The target was a bacterial coiled coil domain-containing protein: MKEELNKLVERLKTERDELKLRMHLASMEGKEEFSEAEKKWQQLKAKASEIADDAVETSEDLIAKTKIVGEELKETYKRISERLSQ

The starting antibody Fv, numbered sequentially along its heavy (H:) and light (L:) chains, was: VH: EVQLVESGGGLVQPGGSLRLSCVASGLTFSYYDMSWVRQAPGKGLEWVSAISDSGVFSYYSDSVKGRFTISRDSSMNTLYLQMDSLRVEDTAVYFCARLPFSYGSSSSLGVSYADYWGQGTLVTVSS VL: QSVVTQPPSVSAAPGQKVTISCSGGSFLGGRNVVSWYQQLPGTAPKLLIYDNNKRASGIPDRFSGSKSGTSATLDITGLQTGDEADYYCGTYDDINHRGVFGGGTKLTVL

Here is the predicted structure of the unmutated complex.
């Protein structure tokens, strides 16, 4: 469970970095959408870090809820990437 | 429990090179942006460089740009600063610092402050 | 002008209050936030205040920060001899992707 979450975070980091490199090509609206996604990214990393470092009491429910946030961010990155291709 | 330990400082001639290391423990290193900050003897703090959690994005002060290279190795939990073409004015204690998460910051590295600092390593550039 | 300025020194007696200012023009304007650091003699800096006015973990409430316009302040009340240190404000210039520190203020407790 923790290992799966960490792998998701590492995958999202790669996708996020690729989008950030392409942001100079984005419209104002695309840049704003990416800026909102950055807030979710920081929240996800903070939660994943607390779980990984045993800084909070961790349950399988907490890990699963955190993975759901990660999957939502993955879909957001897909949308941003598709808009950049238009 | 978070510990940052710098090493690699020493005495070097102008024009020489050094590589500093900062070993991190008590944290999941790959989640954190990191920074180098220096302090010349009897002087204030000077921001030197920062690097993103992935290592893809790095930034430098104008005083070191083109001469210094920040890098990181997540498998070793280590931050590096390669210092080339050293000058006397580079003489300082070099601190490693962690940049925490920011939930509302518009910083391009996601943070605007450093929450944990190492004890520093001294670099002396002397002819 | 892009310089973040602090008074070079301040002093007060034990039990008193001091205010340390931080002025930075464009560096302190807009969405930029201010942090404050304490550096005791011979030690590494320690975070006191982040996001203008939030205390770092373990920092007593006699340390407080504020920001208004292009200026920020650190207030220290109930001064103790152990507060004798150098104090730095810091911010991040997100436009030019660089950190900036003030010149530092030496606090003497007399």
């Amino acid at each position: 469970m923790k290992e799966e979450l960490n792998k998701l975070v590492e995958r999202l980091k790669t996708e996020r970095d690729e989008l950030k490199l392409r942001m100079h090509l984005a419209s104002m609206e695309g840049k704003e959408e990416f800026s909102e996604a950055e807030k979710k990214w920081q929240q996800l990393k903070a939660k994943a870090s607390e779980i990984a470092d045993d800084a909070v009491e961790t349950s399988e429910d907490l890990i699963a809820k955190t993975k759901i946030v990660g999957e939502e961010l993955k879909e957001t990155y897909k949308r941003i990437s598709e808009r950049l291709s238009q | 429990e978070v510990q940052l330990v710098e090493s690699g400082g020493g005495l070097v001639q102008p024009g020489g090179s050094l590589r500093l290391s900062c070993v991190a423990s008590g944290l999941t290193f790959s989640y954190y942006d990191m920074s180098w900050v220096r302090q010349a003897p009897g002087k204030g703090l000077e921001w030197v460089s920062a690097i993103s959690d992935s290592g893809v994005f790095s930034y430098y002060s104008d005083s070191v740009k083109g001469r210094f290279t920040i890098s990181r190795d997540s498998s070793m939990n280590t931050l590096y600063l390669q210092m080339d073409s050293l000058r006397v004015e580079d003489t300082a204690v070099y601190f490693c610092a962690r940049l925490p998460f920011s939930y509302g910051s518009s910083s391009s590295l996601g943070v605007s402050y450093a929450d944990y600092w190492g004890q520093g390593t001294l670099v002396t550039v002397s002819s | 002008q892009s310089v973040v300025t602090q008074p070079p020194s301040v002093s007060a007696a034990p039990g008193q209050k001091v205010t340390i200012s931080c002025s930075g023009g464009s560096f302190l304007g807009g969405r930029n936030v201010v942090s404050w650091y304490q550096q005791l003699p011979g030690t590494a800096p320690k975070l006191l205040i982040y996001d203008n006015n939030k205390r770092a973990s373990g920092i007593p409430d006699r340390f407080s920060g504020s920001k208004s316009g292009t200026s920020a302040t650190l207030d220290i009340t109930g001064l103790q001899t152990g507060d004798e240190a150098d104090y730095y404000c810091g911010t991040y210039d997100d436009i030019n992707h660089r950190g900036v520190f003030g010149g530092g203020t030496k606090l003497t407790v007399l």

Every structure and outcome here reflects a computer prediction of the interface, not a laboratory measurement.

Introducing L to F at position H:27, D to E at H:53 and S to P at H:102 greatly lowered predicted affinity relative to the starting design, which remained the current lead. H:D53, in CDR-H2, had rested against target K13 and formed a salt bridge with target K45 (residues without a prefix are the target's). H:L27 and H:S102 had only grazed D53 and Q42. Longer glutamate may have misplaced the charge, or proline may have strained CDR-H3, but the variant could not be placed reliably enough to tell.

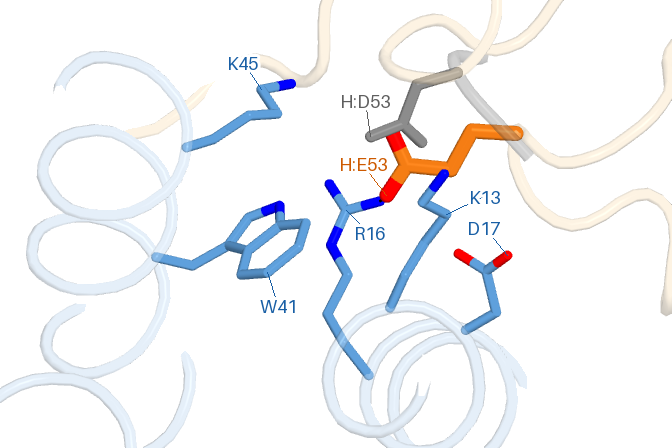
D to E at H:53 near target K13, D17 and K45, with the old side chain gray, the new one orange and target residues blue. The close-ups each come from a single predicted structure, whose polar contacts are dashed; the text follows the consensus of the predictions, so the two can differ.

With T to R at position H:28, predicted binding came out weaker than for the current lead. This CDR-H1 threonine had hydrogen bonded to D53 through both backbone and side chain. Arginine might seem a natural partner for an aspartate, but in this background it yielded no dependable binding arrangement.

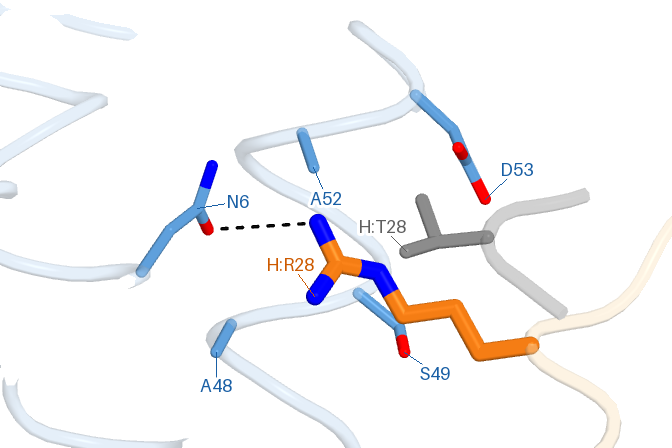
T to R at H:28, with target N6, A52 and D53.

When Y to S at position H:31, V to A at H:56 and S to K at H:108 were introduced, the predicted verdict was severe impairment, with no trustworthy placement. H:Y31 had hydrogen bonded to N6 and lain against V9, A48, S49 and A52, while H:V56 had touched D17. Smaller residues probably left gaps, and lysine at H:108 may have been repelled by nearby R16 and K20.

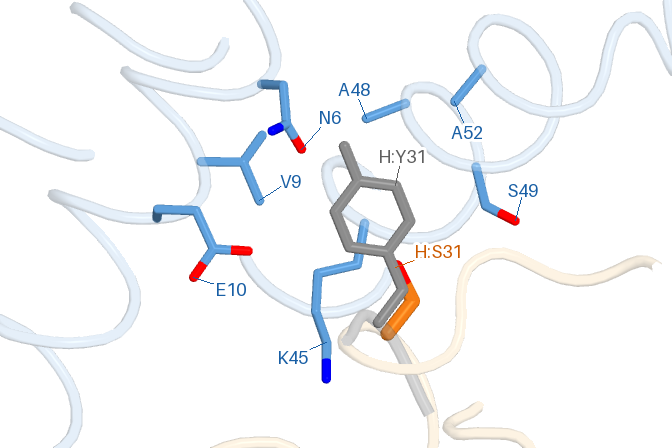
Y to S at H:31, laid onto the earlier design's pose, with target N6, V9, A48, S49 and A52.

Together, T to R at position H:28, Y to E at H:103 and S to D at H:108 pushed predicted binding far downward. The variant gave up the threonine bonded to D53 and the CDR-H3 ring that had leaned on Q43 and A46, while H:S108 had been peripheral. Its position on the target was uncertain, and the swaps could not be judged separately.

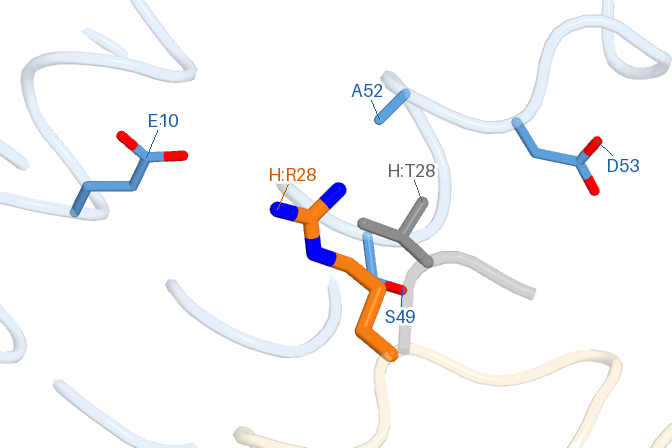
T to R at H:28, with target E10, S49, A52 and D53.

Swapping Y to E at position H:103, G to L at H:110 and N to L at L:96 seemed to diminish predicted affinity sharply, again without a reliable placement. Besides losing the ring, the variant added bulk at H:G110, which had skimmed Q42, and a glycine can be hard to replace in a tight loop. L:N96 had made no lasting target contact.

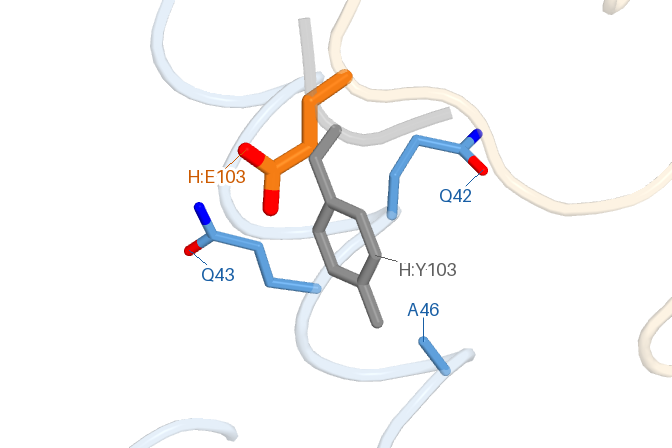
Y to E at H:103, laid onto the earlier design's pose, with target Q42, Q43 and A46.

Introducing S to T at position H:102 kept predicted affinity about the same. Both residues only brushed Q42, so the extra methyl group apparently had little to gain or disturb. The swap was not kept.

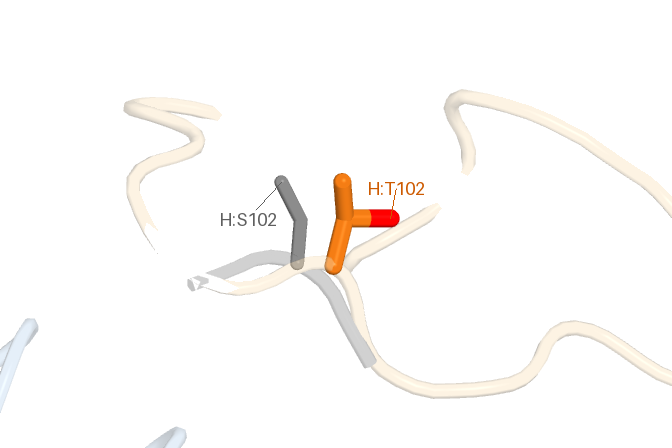
S to T at H:102, with no target residue close enough to draw.

With H to D at position L:97, predicted binding came out stronger, and this variant became the current lead. Neither residue at this CDR-L3 position held a steady contact with the target, although H:Y32 newly settled against S49. The effect was presumably indirect, and the contacts did not reveal how it arose.

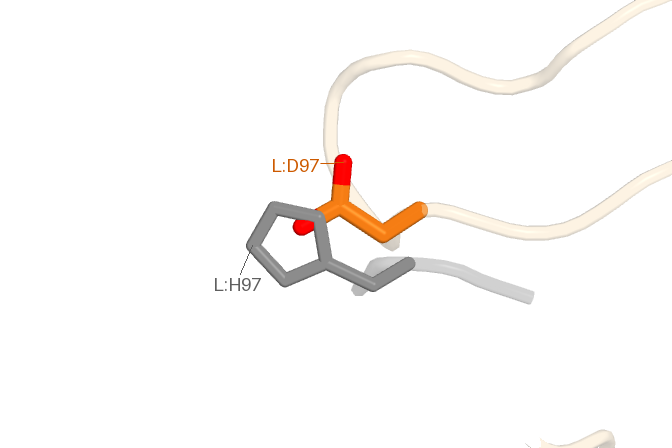
H to D at L:97, with no target residue close enough to draw.

When S to A at position H:30, D to V at H:33 and Y to S at H:103 were introduced, the predicted verdict was a large impairment. In the current lead, H:S30 had a backbone hydrogen bond to K13, H:D33 formed a salt bridge with K45, and H:Y103 just reached K20. The variant had no dependable placement. Removing a charge partner of K45 was a plausible cause, though it was not tested alone.

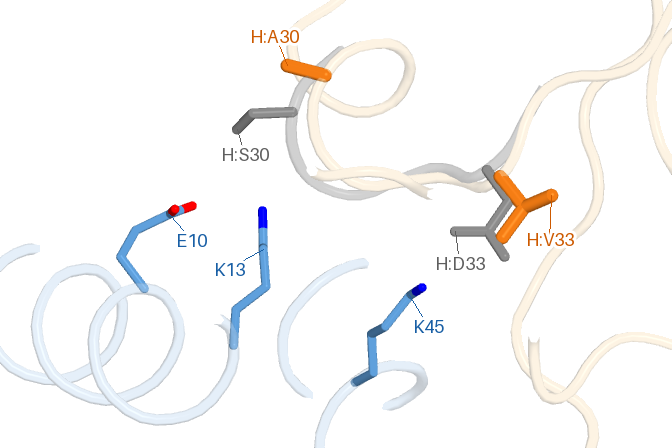
S to A at H:30 and D to V at H:33, laid onto the earlier design's pose, with target E10, K13 and K45.

Together, T to R at position H:28, P to G at H:100 and S to T at H:102 pushed predicted binding far upward, making a new current lead. H:R28 left D53 to lie along N6 and hydrogen bond to it. H:102 traded hydrogen bonds with W41 and K45 for a backbone bond to Q42, while H:100 had no steady contact before or after. H:Y31 gained a backbone bond to K45 and H:Y103 settled against Q42 and Q43. In exchange, H:Y31 lost A52, and H:Y32 lost its bond to D53 and its close fit against S49.

Arginine alone had hurt the starting design and threonine alone had been neutral, so context mattered. Glycine may have let CDR-H3 relax into a better fit, but the aspartate at L:97 was now present too, and no single swap could take the credit.

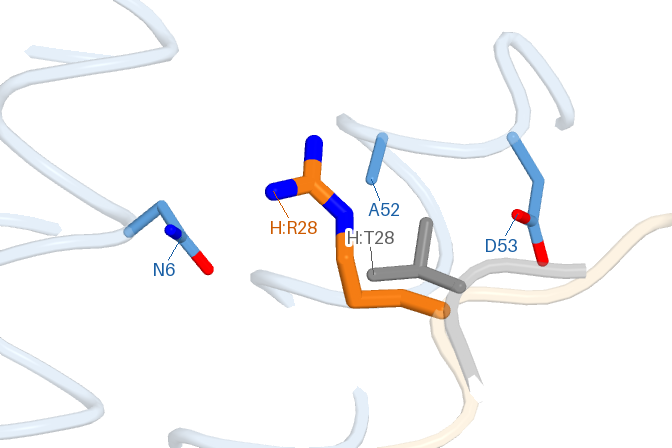
T to R at H:28, with target N6, A52 and D53.

Swapping I to L at position L:95 seemed to leave predicted affinity intact, and it was not kept. Neither of these similar hydrophobic residues engaged the target steadily. H:Y103 slipped away from Q42 at no evident cost.

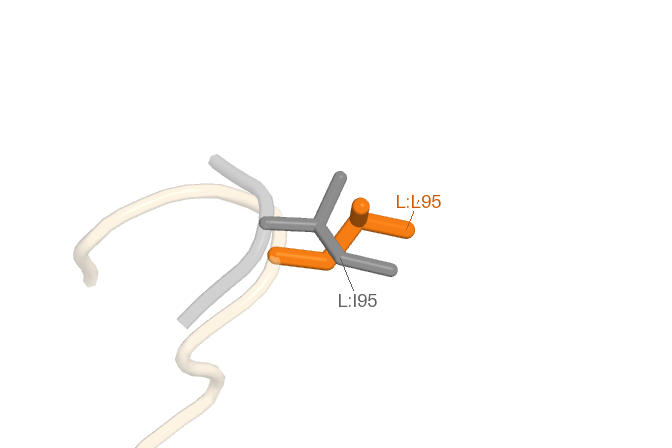
I to L at L:95, with no target residue close enough to draw.

Introducing T to Y at position H:102, Y to F at H:103 and R to L at L:31 kept predicted affinity level, so the current lead stood. The H:102 bond to Q42 survived, as suits a bond made by the backbone. H:F103 retained Q42 and Q43 and added A46, suggesting that the tyrosine hydroxyl was dispensable. L:31 had no steady contact either way.

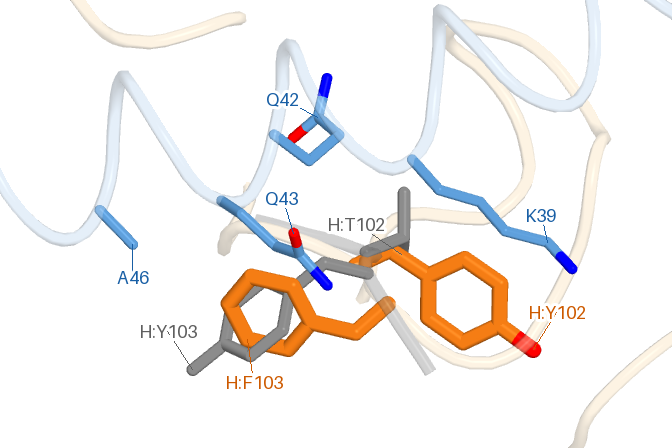
T to Y at H:102 and Y to F at H:103, with target K39, Q42, Q43 and A46.

With R to L at position H:28, predicted binding came out weaker than for the current lead. Leucine rested on A52, but its side chain could not replace arginine's hydrogen bond to N6, and the H:T102 bond to Q42 also disappeared. In this background, a long polar side chain appeared to suit the site better than a hydrophobic one.

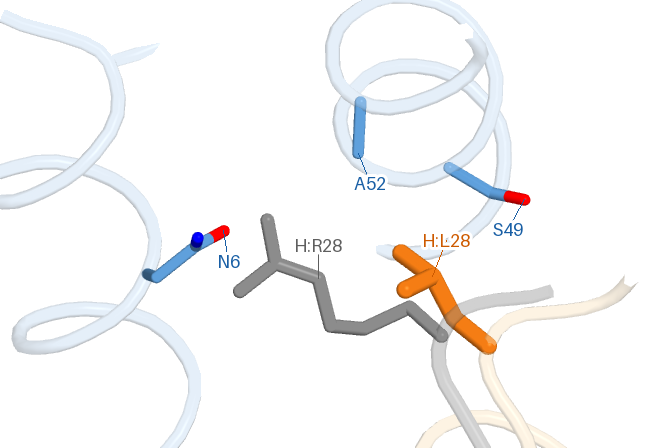
R to L at H:28, with target N6, S49 and A52.

When R to F at position H:28 and Y to H at H:31 were introduced, the predicted verdict was severe impairment. Both positions let go of N6. H:F28 made just a backbone hydrogen bond to D53, and the smaller H:H31 kept S49 but lost V9, A48 and K45. H:S30 also lost its hydrogen bond to E10, and L:R31 came near the like-charged K39. The grip of CDR-H1 had apparently loosened as a whole.

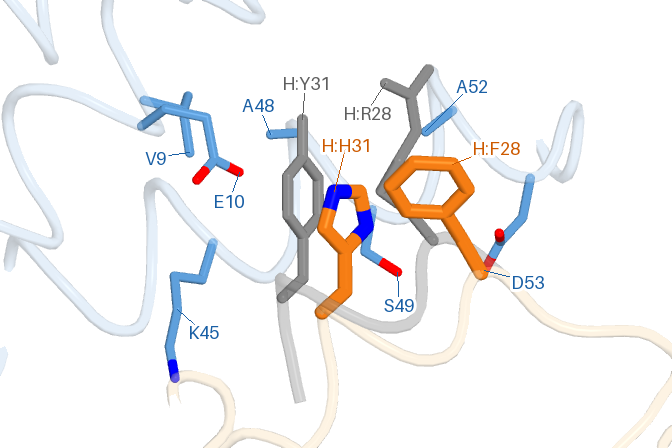
R to F at H:28 and Y to H at H:31, with target V9, E10, K45, A48, S49 and D53.

Together, F to W at position H:57 and S to W at H:105 pushed predicted binding far downward. H:F57, in CDR-H2, had nestled against D17, K20 and L21, while H:S105 had only grazed K39. Either tryptophan may have been too bulky, but the model gave no reliable arrangement to inspect.

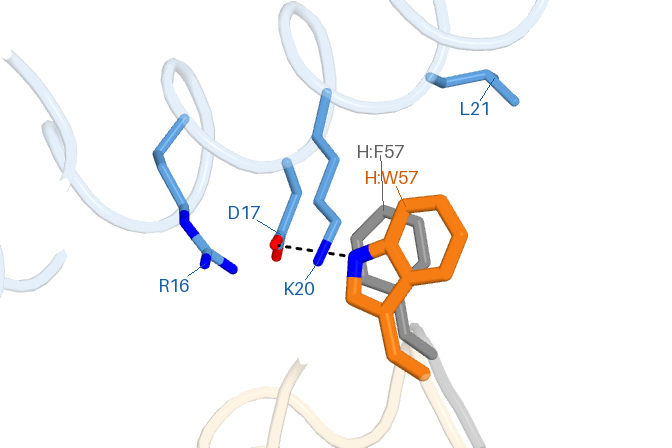
F to W at H:57, with target R16, D17, K20 and L21.

Swapping T to Y at position H:102 and I to L at L:95 seemed to leave predicted affinity unchanged, and neither was kept. H:Y102 preserved the backbone bond and also leaned on Q42, while H:Y103 lost its contact there, so one ring may simply have stood in for the other. L:95 still had no steady target contact.

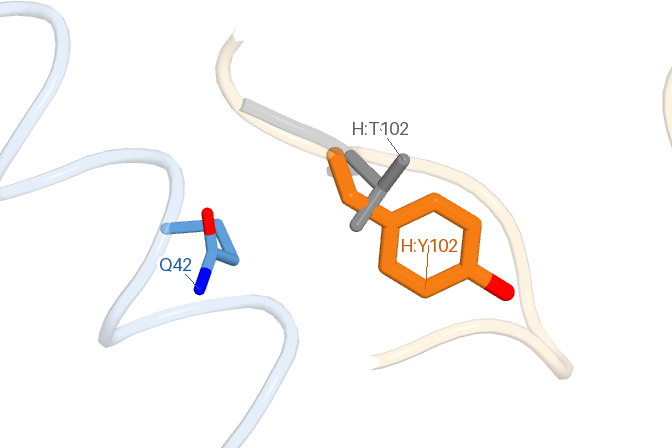
T to Y at H:102, with target Q42.

Introducing Y to Q at position H:31 and T to L at H:102 greatly lowered predicted affinity and left the placement unresolved. Glutamine can form hydrogen bonds, as H:Y31 had with N6, but lacks a broad ring to cover V9, A48 and S49. Since H:102 had bonded to Q42 through its backbone and had tolerated other side chains, the lost tyrosine was the likelier cause.

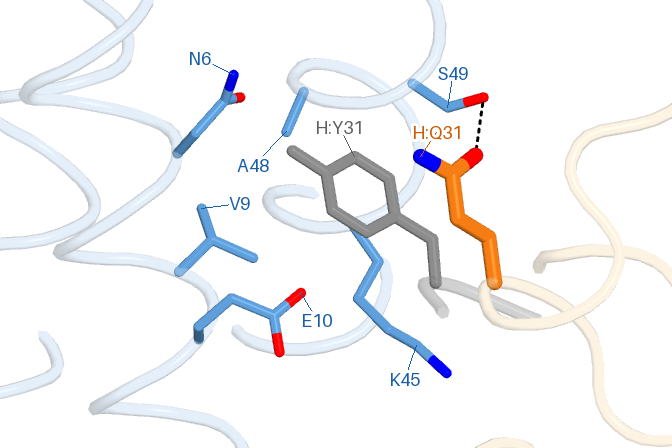
Y to Q at H:31, with target N6, V9, K45, A48 and S49.

With Y to T at position H:32 and S to D at H:105, predicted binding came out far weaker than for the current lead. H:Y32 had hydrogen bonded to S49, which threonine may have been too short to reach, and H:S105 had sat at the fringe near K39. With no dependable placement, either swap could have been responsible.

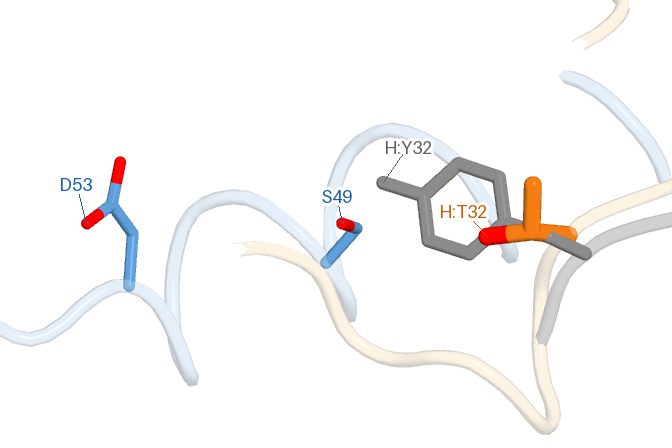
Y to T at H:32, with target S49 and D53.

When Y to D at position H:103 and V to D at L:33 were introduced, the predicted verdict was improvement, and both swaps were kept. H:D103 gave up the ring's contacts with Q42 and Q43 and only brushed K39 and Q43, while L:33 had no steady contact before or after. Added negative charge may have suited the lysine-rich surface, but no salt bridge from either aspartate confirmed this. Variants with glutamate or serine at H:103 had fared badly, though always alongside other swaps, so the ring had not necessarily been what they lacked.

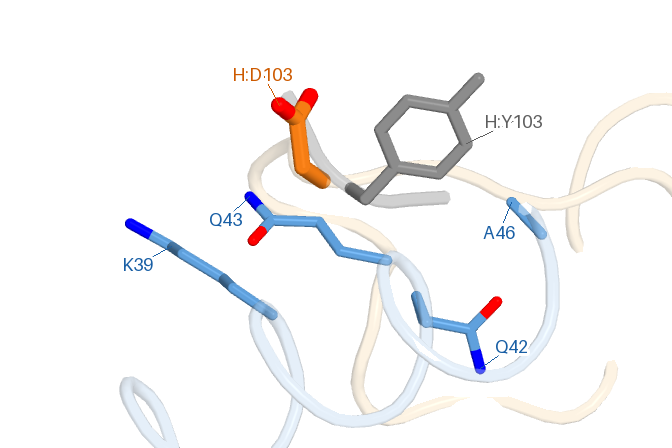
Y to D at H:103, with target K39, Q42, Q43 and A46.

This variant was the best overall, with a confidently modelled interface and far stronger predicted binding than the start. It carried H:R28, H:G100, H:T102, H:D103, L:D33 and L:D97: VH: EVQLVESGGGLVQPGGSLRLSCVASGLRFSYYDMSWVRQAPGKGLEWVSAISDSGVFSYYSDSVKGRFTISRDSSMNTLYLQMDSLRVEDTAVYFCARLGFTDGSSSSLGVSYADYWGQGTLVTVSS VL: QSVVTQPPSVSAAPGQKVTISCSGGSFLGGRNDVSWYQQLPGTAPKLLIYDNNKRASGIPDRFSGSKSGTSATLDITGLQTGDEADYYCGTYDDINDRGVFGGGTKLTVL

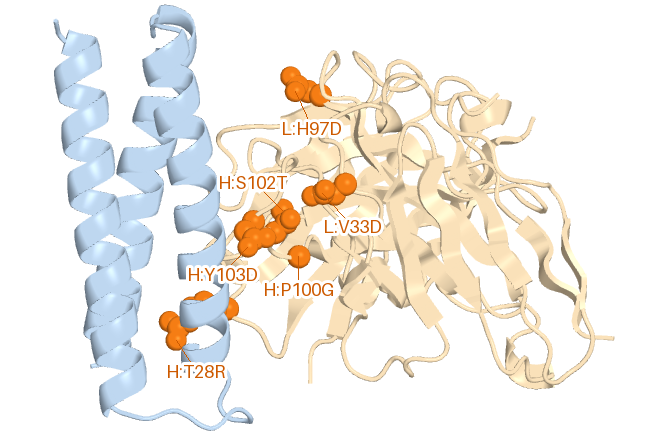
The final complex, with the target pale blue, the binder pale orange and side chains that differ from the start as orange spheres.

The predictions favored a binder that gripped the target's helices with its heavy chain. In CDR-H1, they favored tyrosine at H:31 to cover V9, A48 and S49 and bond to N6, with small polar H:S30 bonding to E10 and K13, and H:Y32 reaching S49. Arginine at H:28 added a bond to N6, but was favored only in the remodelled background.

In CDR-H2, the favored designs kept H:D53 paired with K45 despite the nearby like-charged D17, H:S54 and H:V56 against D17, and aromatic H:F57 over D17, K20 and L21. In CDR-H3, H:F101 lay across K45, A46 and S49, and H:S107 met E38. These positions were never varied alone, so their value was inferred mainly from contacts. H:102 and H:103 accepted quite different side chains, and the light chain aspartates present in the improved designs made no steady target contact.

The predictions disfavored hydrophobic replacements for H:R28 and every variant that replaced H:Y31. More tentatively, because other swaps came along, they argued against shortening H:Y32, altering the aspartates at H:33 and H:53, or placing tryptophans at H:57 and H:105.